# Reading the interface of a minibinder to a RimI-like acetylase

The target is a ribosomal protein S18 acetylase RimI-like enzyme from Pseudomonadota: MQHNSLPGHSSHELEIRRARIEDCVALRALLIDTYRGTWLPQLSVEAAEAFEREDHLGQYVNEAWEQFWIAARDQQVCGMVHWRDDFIEALHVSRTHQGMGIGSRLLELAEQQMAAASVRLFRLETDTFNTQSLAFYRKHGYQEIDRYPDTEWNSDFTTVLMHKQRH

The starting design is a helical minibinder of 70 residues: RRNLTRRQEALELLAEFTEEELAEIREEYNRKFGADRESVEELKQVVLFWYRMGFRAVLVKLFRDWRESQ

This is the structural model for those sequences.
Amino acid sequence: MQHNSLPGHSSHELEIRRARIEDCVALRALLIDTYRGTWLPQLSVEAAEAFEREDHLGQYVNEAWEQFWIAARDQQVCGMVHWRDDFIEALHVSRTHQGMGIGSRLLELAEQQMAAASVRLFRLETDTFNTQSLAFYRKHGYQEIDRYPDTEWNSDFTTVLMHKQRH
Amino acid sequence: RRNLTRRQEALELLAEFTEEELAEIREEYNRKFGADRESVEELKQVVLFWYRMGFRAVLVKLFRDWRESQ
Repeated sequence: MQHNSLPGHSSHELEIRRARIEDCVALRALLIDTYRGTWLPQLSVEAAEAFEREDHLGQYVNEAWEQFWIAARDQQVCGMVHWRDDFIEALHVSRTHQGMGIGSRLLELAEQQMAAASVRLFRLETDTFNTQSLAFYRKHGYQEIDRYPDTEWNSDFTTVLMHKQRH
Repeated sequence: RRNLTRRQEALELLAEFTEEELAEIREEYNRKFGADRESVEELKQVVLFWYRMGFRAVLVKLFRDWRESQ
């Protein structure tokens, strides 16, 4: 193990902070990475082509980056979380950094901030096809409370609404 | 304090506008995103899709900016 143990030398530690404008290129790349591993296989060719041509992920970053918190390791953005009020809008960890507790650290931060704002119930939506997401949130105390089909975009998606009660 | 799903939020946004207004917003969407959506029905499907994917902030801003420019 290559590890620097000197005081003040913790460059391999996970940094969690608010996003900055200079993070936006890396954030777009992170979201494209996770989109390709989750949603892309589930889309029709036509929908995938339109989604990429219209750069929905890049536009999301451009419009919302000020609300993001990021996880970085060795100065590389490897995760992000975004919430609005009581709703977790996005939580993503790069595929090469998964399984290292980064998602748990980001989720914990979001929940702490929401609780500090007096939010009593944390909510999110995910998809039945995303078994990794479902398993992750169940491990963190979230429960499925509803599911509903969403067939408007040439898809057979079923959305899962999950929640967790704050104590 | 509303417990709206993303789909319900999208439907509420769309209901704020007339069909004529949505036709103009479709043109603005096409310009902003380099798209070629040919009808209001296509715009509505795209709005529902964006909301489903969690990207509502982009659409709220698009619709708000259009309204403010009127």

The target's site offers a hydrophobic patch around Tyr35, Trp39 and Phe51, a polar helical stretch bearing Glu54, His56 and Gln59, and acidic strands carrying Glu89, Glu125, Asp127 and Asp150. All structures and binding effects here are computed, not measured. Each mutant is compared with the parent sequence, meaning the best design so far.

## 1. Glu38 to Leu

What happens when Glu38, in a binder loop, becomes Leu?

Prediction: The modelled interaction gets much weaker, and the mutation is dropped. Glu38 has no steady contact with the target, yet the mutant cannot be placed reliably. The contacts do not explain this loss.

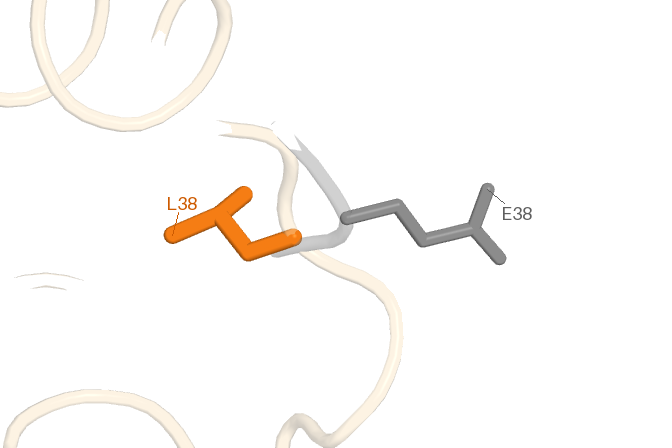
Glu38 to Leu laid onto the parent's pose, with the old side chain gray, the new one orange, and no target residue (blue in other close-ups) near enough to draw. Here and below, any dashes link polar atoms that lie close in one sampled model; the text follows the consensus of the predictions, so the two can differ.

## 2. Phe33 to Tyr, Arg52 to Leu

How does the binder fare with Tyr for Phe33 in helix 2 and Leu for Arg52 in helix 3?

Prediction: It is a poorer predicted binder, so the parent sequence stays. Tyr33, like Phe, rests against the target's Glu54 and Gln59. Leu52 finds aromatic neighbours but gives up arginine's salt bridges to target Asp127 and Asp150 and its hydrogen bond to Thr159. That is the likelier cost, though neither mutation is isolated.

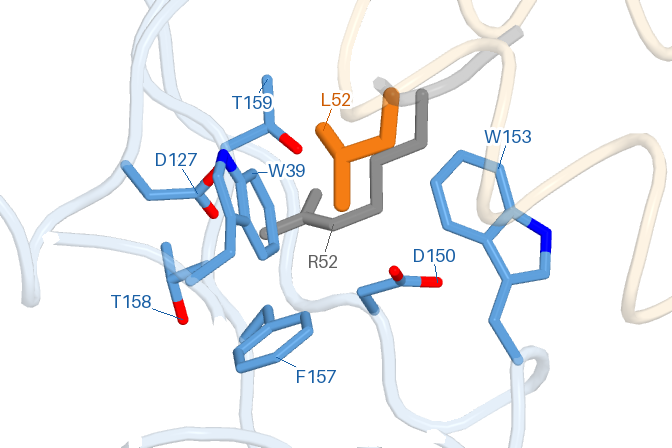
Arg52 to Leu among target Trp39, Asp127, Asp150, Trp153 and Phe157.

## 3. Thr5 to Leu, Arg52 to Ser

What if Arg52 becomes a small, polar Ser while Thr5, in the binder's opening loop, becomes Leu?

Prediction: This is a far poorer predicted binder, and neither mutation is kept. No dependable pose emerges. In the parent, Thr5 lies against target Tyr148 and Arg52 reaches the aspartates, so disturbing either could contribute.

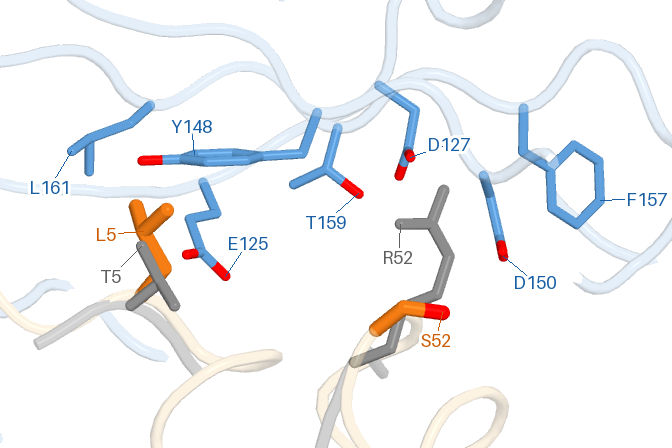
Arg52 to Ser and Thr5 to Leu, with target Asp127, Tyr148, Asp150 and Phe157.

## 4. Arg52 to Trp

Can a bulky Trp stand in for the binder's Arg52?

Prediction: The modelled interaction gets weaker, and Arg52 stays. The mutant's placement is uncertain, but Trp has no charge to offer target Asp127 and Asp150. This single mutation suggests that size cannot replace a long, positive side chain here.

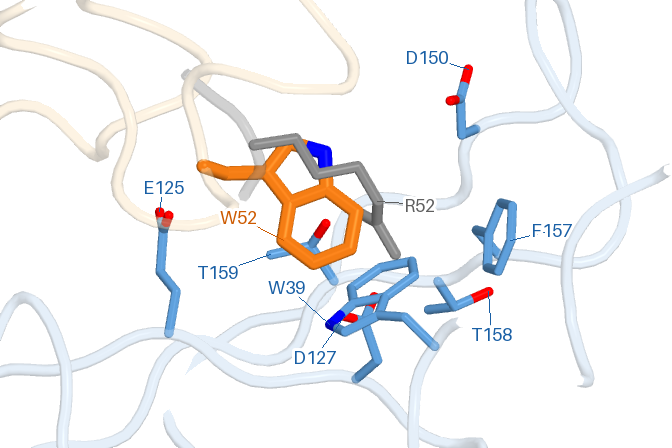
Arg52 to Trp near target Trp39, Asp127, Asp150 and Phe157.

## 5. Val58 to Thr

Does it matter if Val58, in binder helix 4, becomes the similarly shaped Thr?

Prediction: The mutant is a poorer predicted binder and is set aside. Val58 nestles against target Gln59, Tyr60 and Glu63, whereas Thr only grazes Gln59 and Glu63. Trading a methyl for a hydroxyl probably loosens this packing.

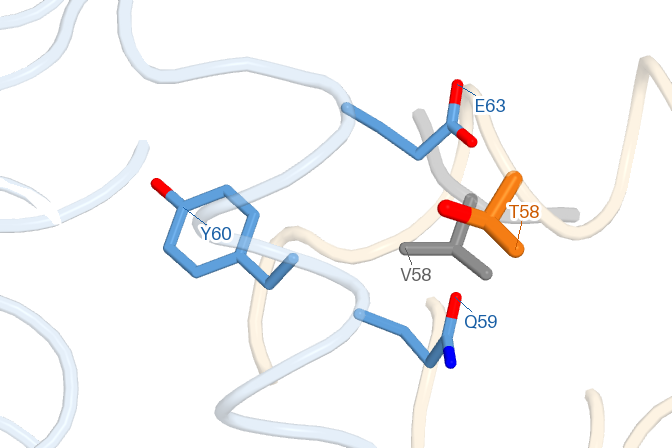
Val58 to Thr beside target Gln59, Tyr60 and Glu63.

## 6. Phe33 to Leu, Leu48 to Phe

What follows when the binder's Phe33 becomes Leu and its Leu48, in helix 3, becomes Phe?

Prediction: A weaker modelled interaction follows, and the parent sequence stands. Leu33 merely brushes target Arg53 and Glu54, losing the ring's packing, while position 48 shifts from target Glu152 to Trp153. Either change could be responsible.

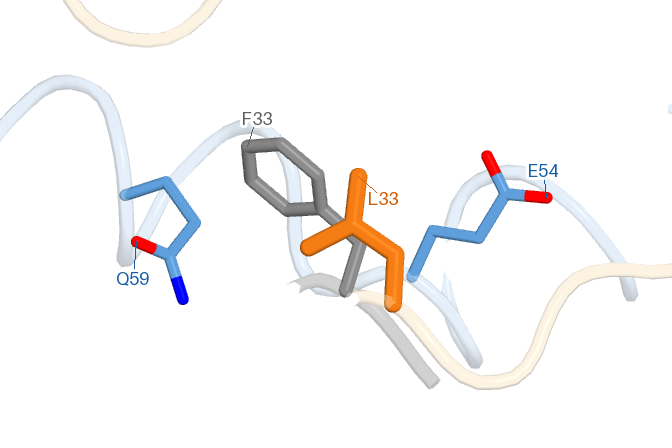
Phe33 to Leu beside target Glu54 and Gln59.

## 7. Thr18 to Ser, Trp50 to Thr

What should we expect from Ser for Thr18 in a binder loop, together with Thr for Trp50 in helix 3?

Prediction: The modelled interaction gets much stronger, and this mutant becomes the parent sequence. Position 18 has no steady target contact before or after. Thr50 preserves tryptophan's hydrogen bond and packing with target His56. Elsewhere, binder Phe33 gains target His56 and binder Met53 gains target Tyr35, while other contacts lapse. The interface may settle differently, but neither mutation can claim the gain alone.

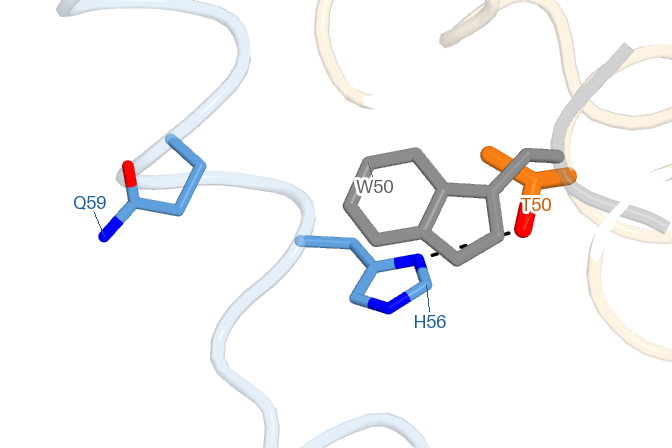
Trp50 to Thr with target His56 and Gln59.

## 8. Arg6 to Gln, Lys61 to Ala

How does the binder respond to Gln for Arg6 in helix 1 and Ala for Lys61 in helix 4?

Prediction: It becomes a much poorer predicted binder, and both mutations are dropped. Gln6 still lies against target Phe87 and Glu125, but hydrogen bonds to Glu89 where Arg forms a salt bridge. Ala61 loses lysine's contact with target Glu63. Removing positive charge beside acidic residues plausibly hurts, at either position or both.

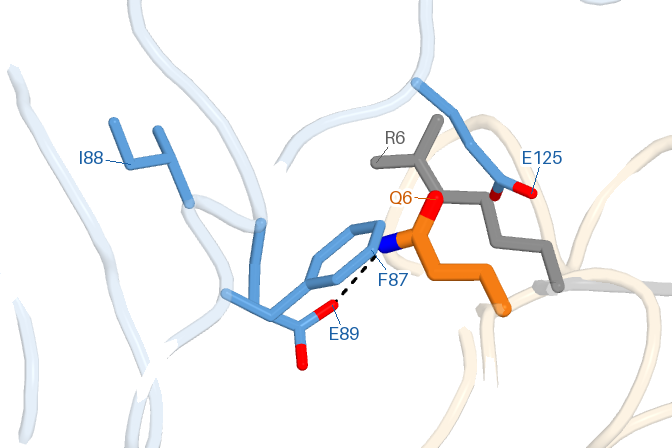
Arg6 to Gln with target Phe87, Ile88, Glu89 and Glu125.

## 9. Leu59 to Phe

What does changing Leu59 to Phe do in binder helix 4?

Prediction: It gives a better predicted binder, and Phe59 is carried forward. Leu has no lasting contact with the target, whereas Phe reaches its His56. Packing between the two rings probably supplies the gain.

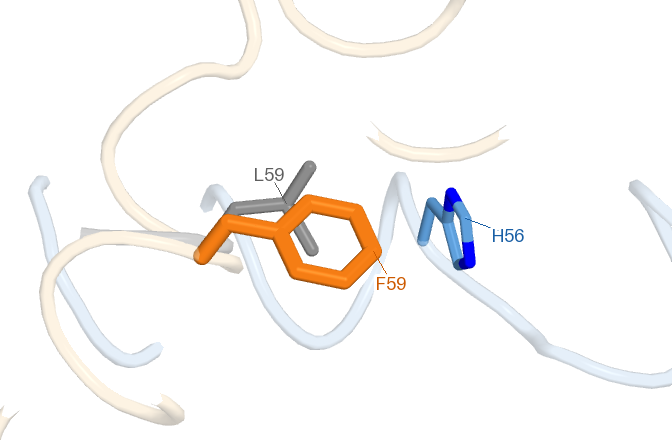
Leu59 to Phe beside target His56.

## 10. Ala35 to Val

What if Ala35, in the loop after binder helix 2, grows to Val?

Prediction: The modelled interaction weakens, so Ala stays. Both side chains touch target Glu54, and binder Arg6 loses a hydrogen bond to the backbone of target Glu125. A branched residue may suit this loop less well, though the local contacts show no clear cause.

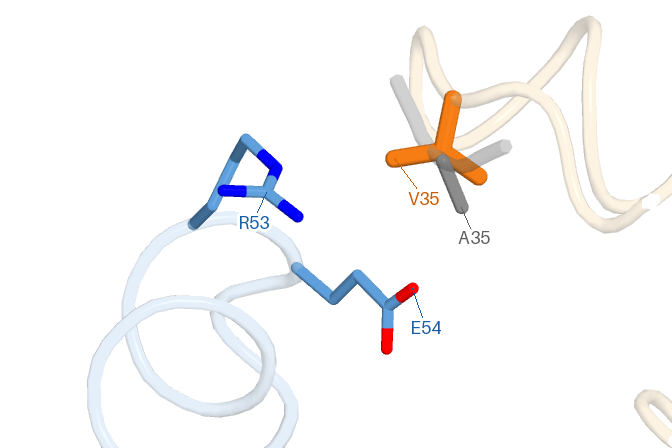
Ala35 to Val near target Arg53 and Glu54.

## 11. Glu28 to Leu

Does replacing Glu28 with Leu in binder helix 2 make a difference?

Prediction: The modelled interaction is essentially unchanged, and the parent sequence stays. Neither residue steadily engages the target, which probably explains the tolerance.

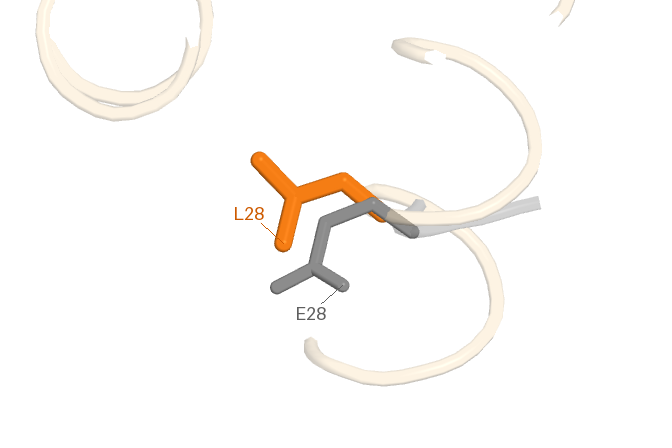
Glu28 to Leu, with no target residue close enough to draw.

## 12. Val46 to Ala, Thr50 to Trp

What happens in binder helix 3 when Val46 shrinks to Ala and Thr50 returns to Trp?

Prediction: The modelled interaction gets stronger, and both mutations enter the parent sequence. Ala46 gives up a faint contact with target His56. Trp50 hydrogen bonds to that histidine and packs against it, now also reaching target Ala50, Phe51 and Trp153. The starting Trp50 meets only His56, so a smaller neighbour may let the ring sit differently, although binder Ser18 and Phe59 are also new since then.

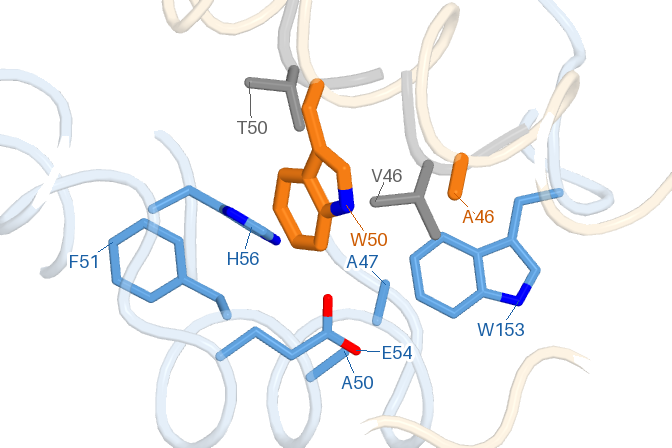
Thr50 to Trp and Val46 to Ala, with target Ala50, Phe51, His56 and Trp153.

## 13. Arg37 to Val

What comes of turning Arg37, in a binder loop, into Val?

Prediction: Predicted binding holds about level, and Val is not adopted. It loses arginine's salt bridge to target Glu54 and packing with Trp153, but also removes a positive charge near target Arg53. These effects may cancel.

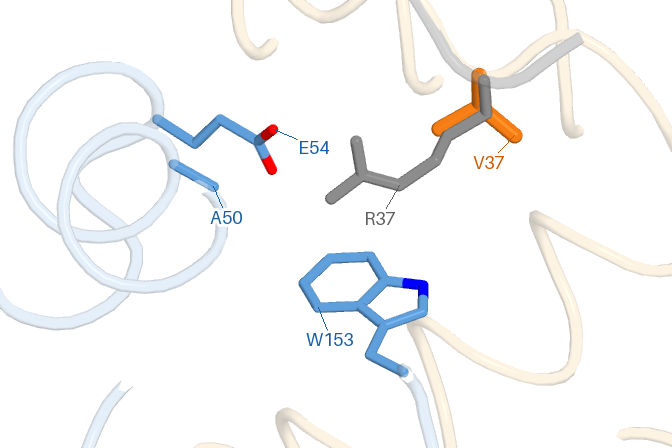
Arg37 to Val with target Ala50, Glu54 and Trp153.

## 14. Arg37 to His

And if the same Arg37 becomes His?

Prediction: The mutant is a comparable predicted binder, so Arg remains. His keeps the contact with target Trp153 but not the salt bridge to Glu54. Together with Val, it suggests that this position contributes little overall.

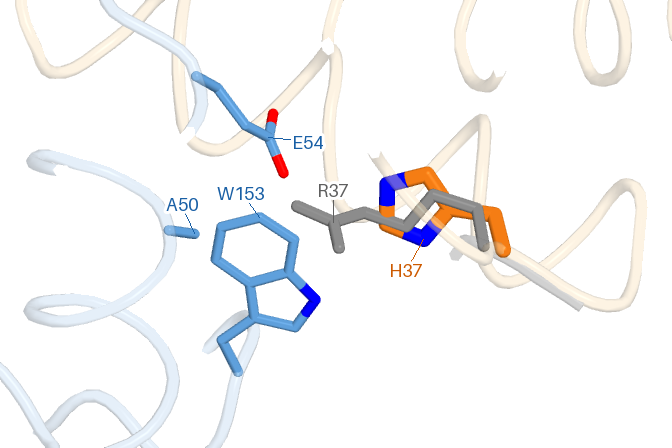
Arg37 to His with target Ala50, Glu54 and Trp153.

## 15. Arg6 to Lys, Met53 to Leu

How do two conservative binder mutations fare, Arg6 to Lys and, in helix 3, Met53 to Leu?

Prediction: The modelled interaction hardly changes, and neither is kept. Lys6 stays against target Phe87 and Glu125 without the salt bridge to Glu89, so that particular bridge seems dispensable while the charge remains. Leu53 retains target Tyr35 and Trp39 but loses Leu43 and Phe51.

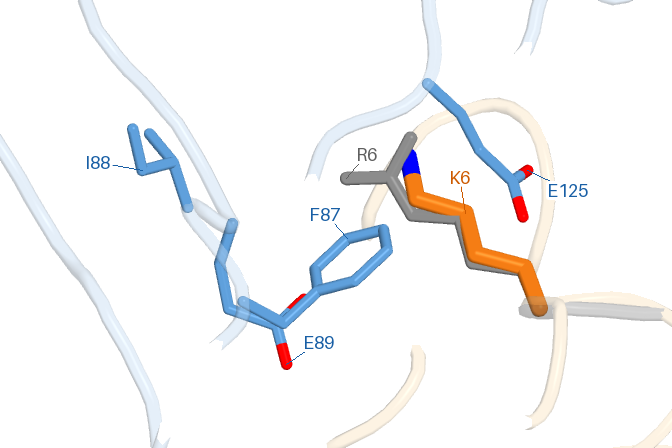
Arg6 to Lys with target Phe87, Ile88, Glu89 and Glu125.

## 16. Tyr29 to Leu

Can Leu take the place of Tyr29 in binder helix 2?

Prediction: The result is a far poorer predicted binder, and Tyr stays. Tyr29 both hydrogen bonds to and packs against target Glu54 and His56, while Leu makes no stable contact. This polar stretch appears to favor the ring's reach and its hydroxyl.

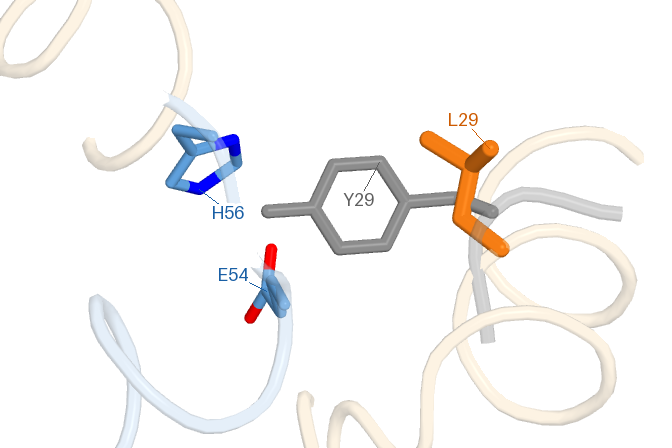
Tyr29 to Leu beside target Glu54 and His56.

## 17. Met53 to Leu

What does the binder's Met53 to Leu mutation do by itself?

Prediction: Modelled binding stays much the same, and Met is retained. Leu again loses target Leu43 and Phe51, keeping the packing with Tyr35 and Trp39 and a backbone hydrogen bond to Tyr35. Those contacts seem sufficient, and the result implies that Arg6 to Lys is also roughly neutral.

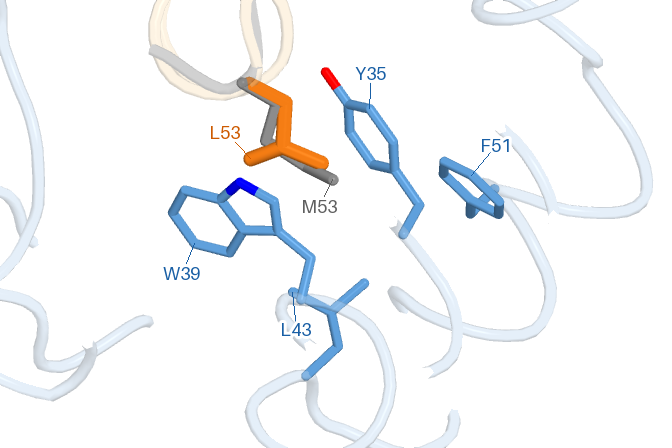
Met53 to Leu among target Tyr35, Trp39, Leu43 and Phe51.

## 18. Tyr29 to Glu, Met53 to Trp

What if the binder's Tyr29 becomes Glu while Met53 becomes Trp?

Prediction: The modelled interaction gets far weaker, and the parent sequence stands. Trp53 still meets target Tyr35 and Trp39 and adds Leu57, but loses Leu43, Phe51 and the backbone hydrogen bond. Glu29 loses tyrosine's contacts and may be repelled by target Glu54. Mutant 16 suggests that losing Tyr29 could be enough, leaving the effect of Trp53 unresolved.

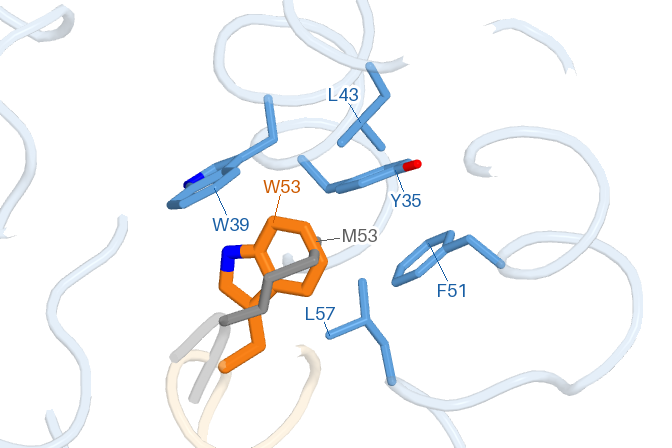
Met53 to Trp among target Tyr35, Trp39, Leu43, Phe51 and Leu57.

## What does this target want from a binder?

The best design overall is mutant 12: RRNLTRRQEALELLAEFSEEELAEIREEYNRKFGADRESVEELKQAVLFWYRMGFRAVFVKLFRDWRESQ

It carries Thr18 to Ser, Val46 to Ala and Leu59 to Phe, with position 50 back at Trp. It is a far better predicted binder than the start, and its interface is modelled with confidence.

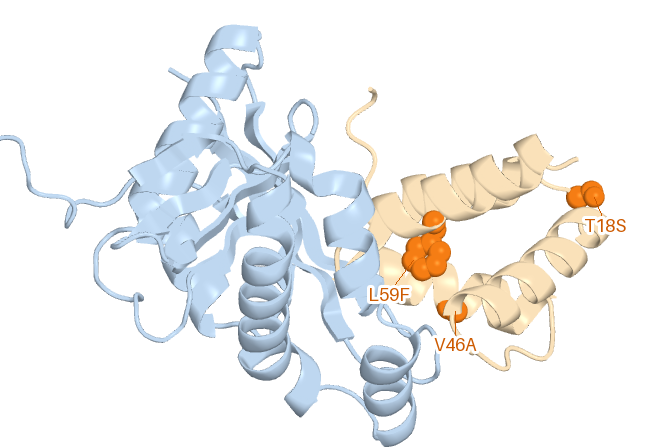
The final complex, with the target pale blue, the binder pale orange and side chains that differ from the start as orange spheres.

The predictions favor positive side chains facing the target's acidic strands: Arg at binder position 52 for target Asp127 and Asp150, and Arg or Lys at position 6. Around target Glu54 and His56 they favor aromatic binder residues, most clearly Tyr29 and Phe59, and probably Phe33. Binder position 50 hydrogen bonds to that histidine as Thr or Trp, with Trp alongside Ala46 in the best design.

The binder's Phe49, Met53 and Phe55 cover the target's hydrophobic surface. Leu serves about as well at 53, and the two phenylalanines are untested. Nonpolar Val is preferred to Thr at 58, while positions 28 and 37 tolerate the mutations tried.

The predictions argue against replacing the binder's Tyr29 or Arg52, or removing the charges at 6 and 61 together. They also disfavor Val at 35 and Leu at 38, so even a loop residue with little or no target contact cannot be assumed free to change.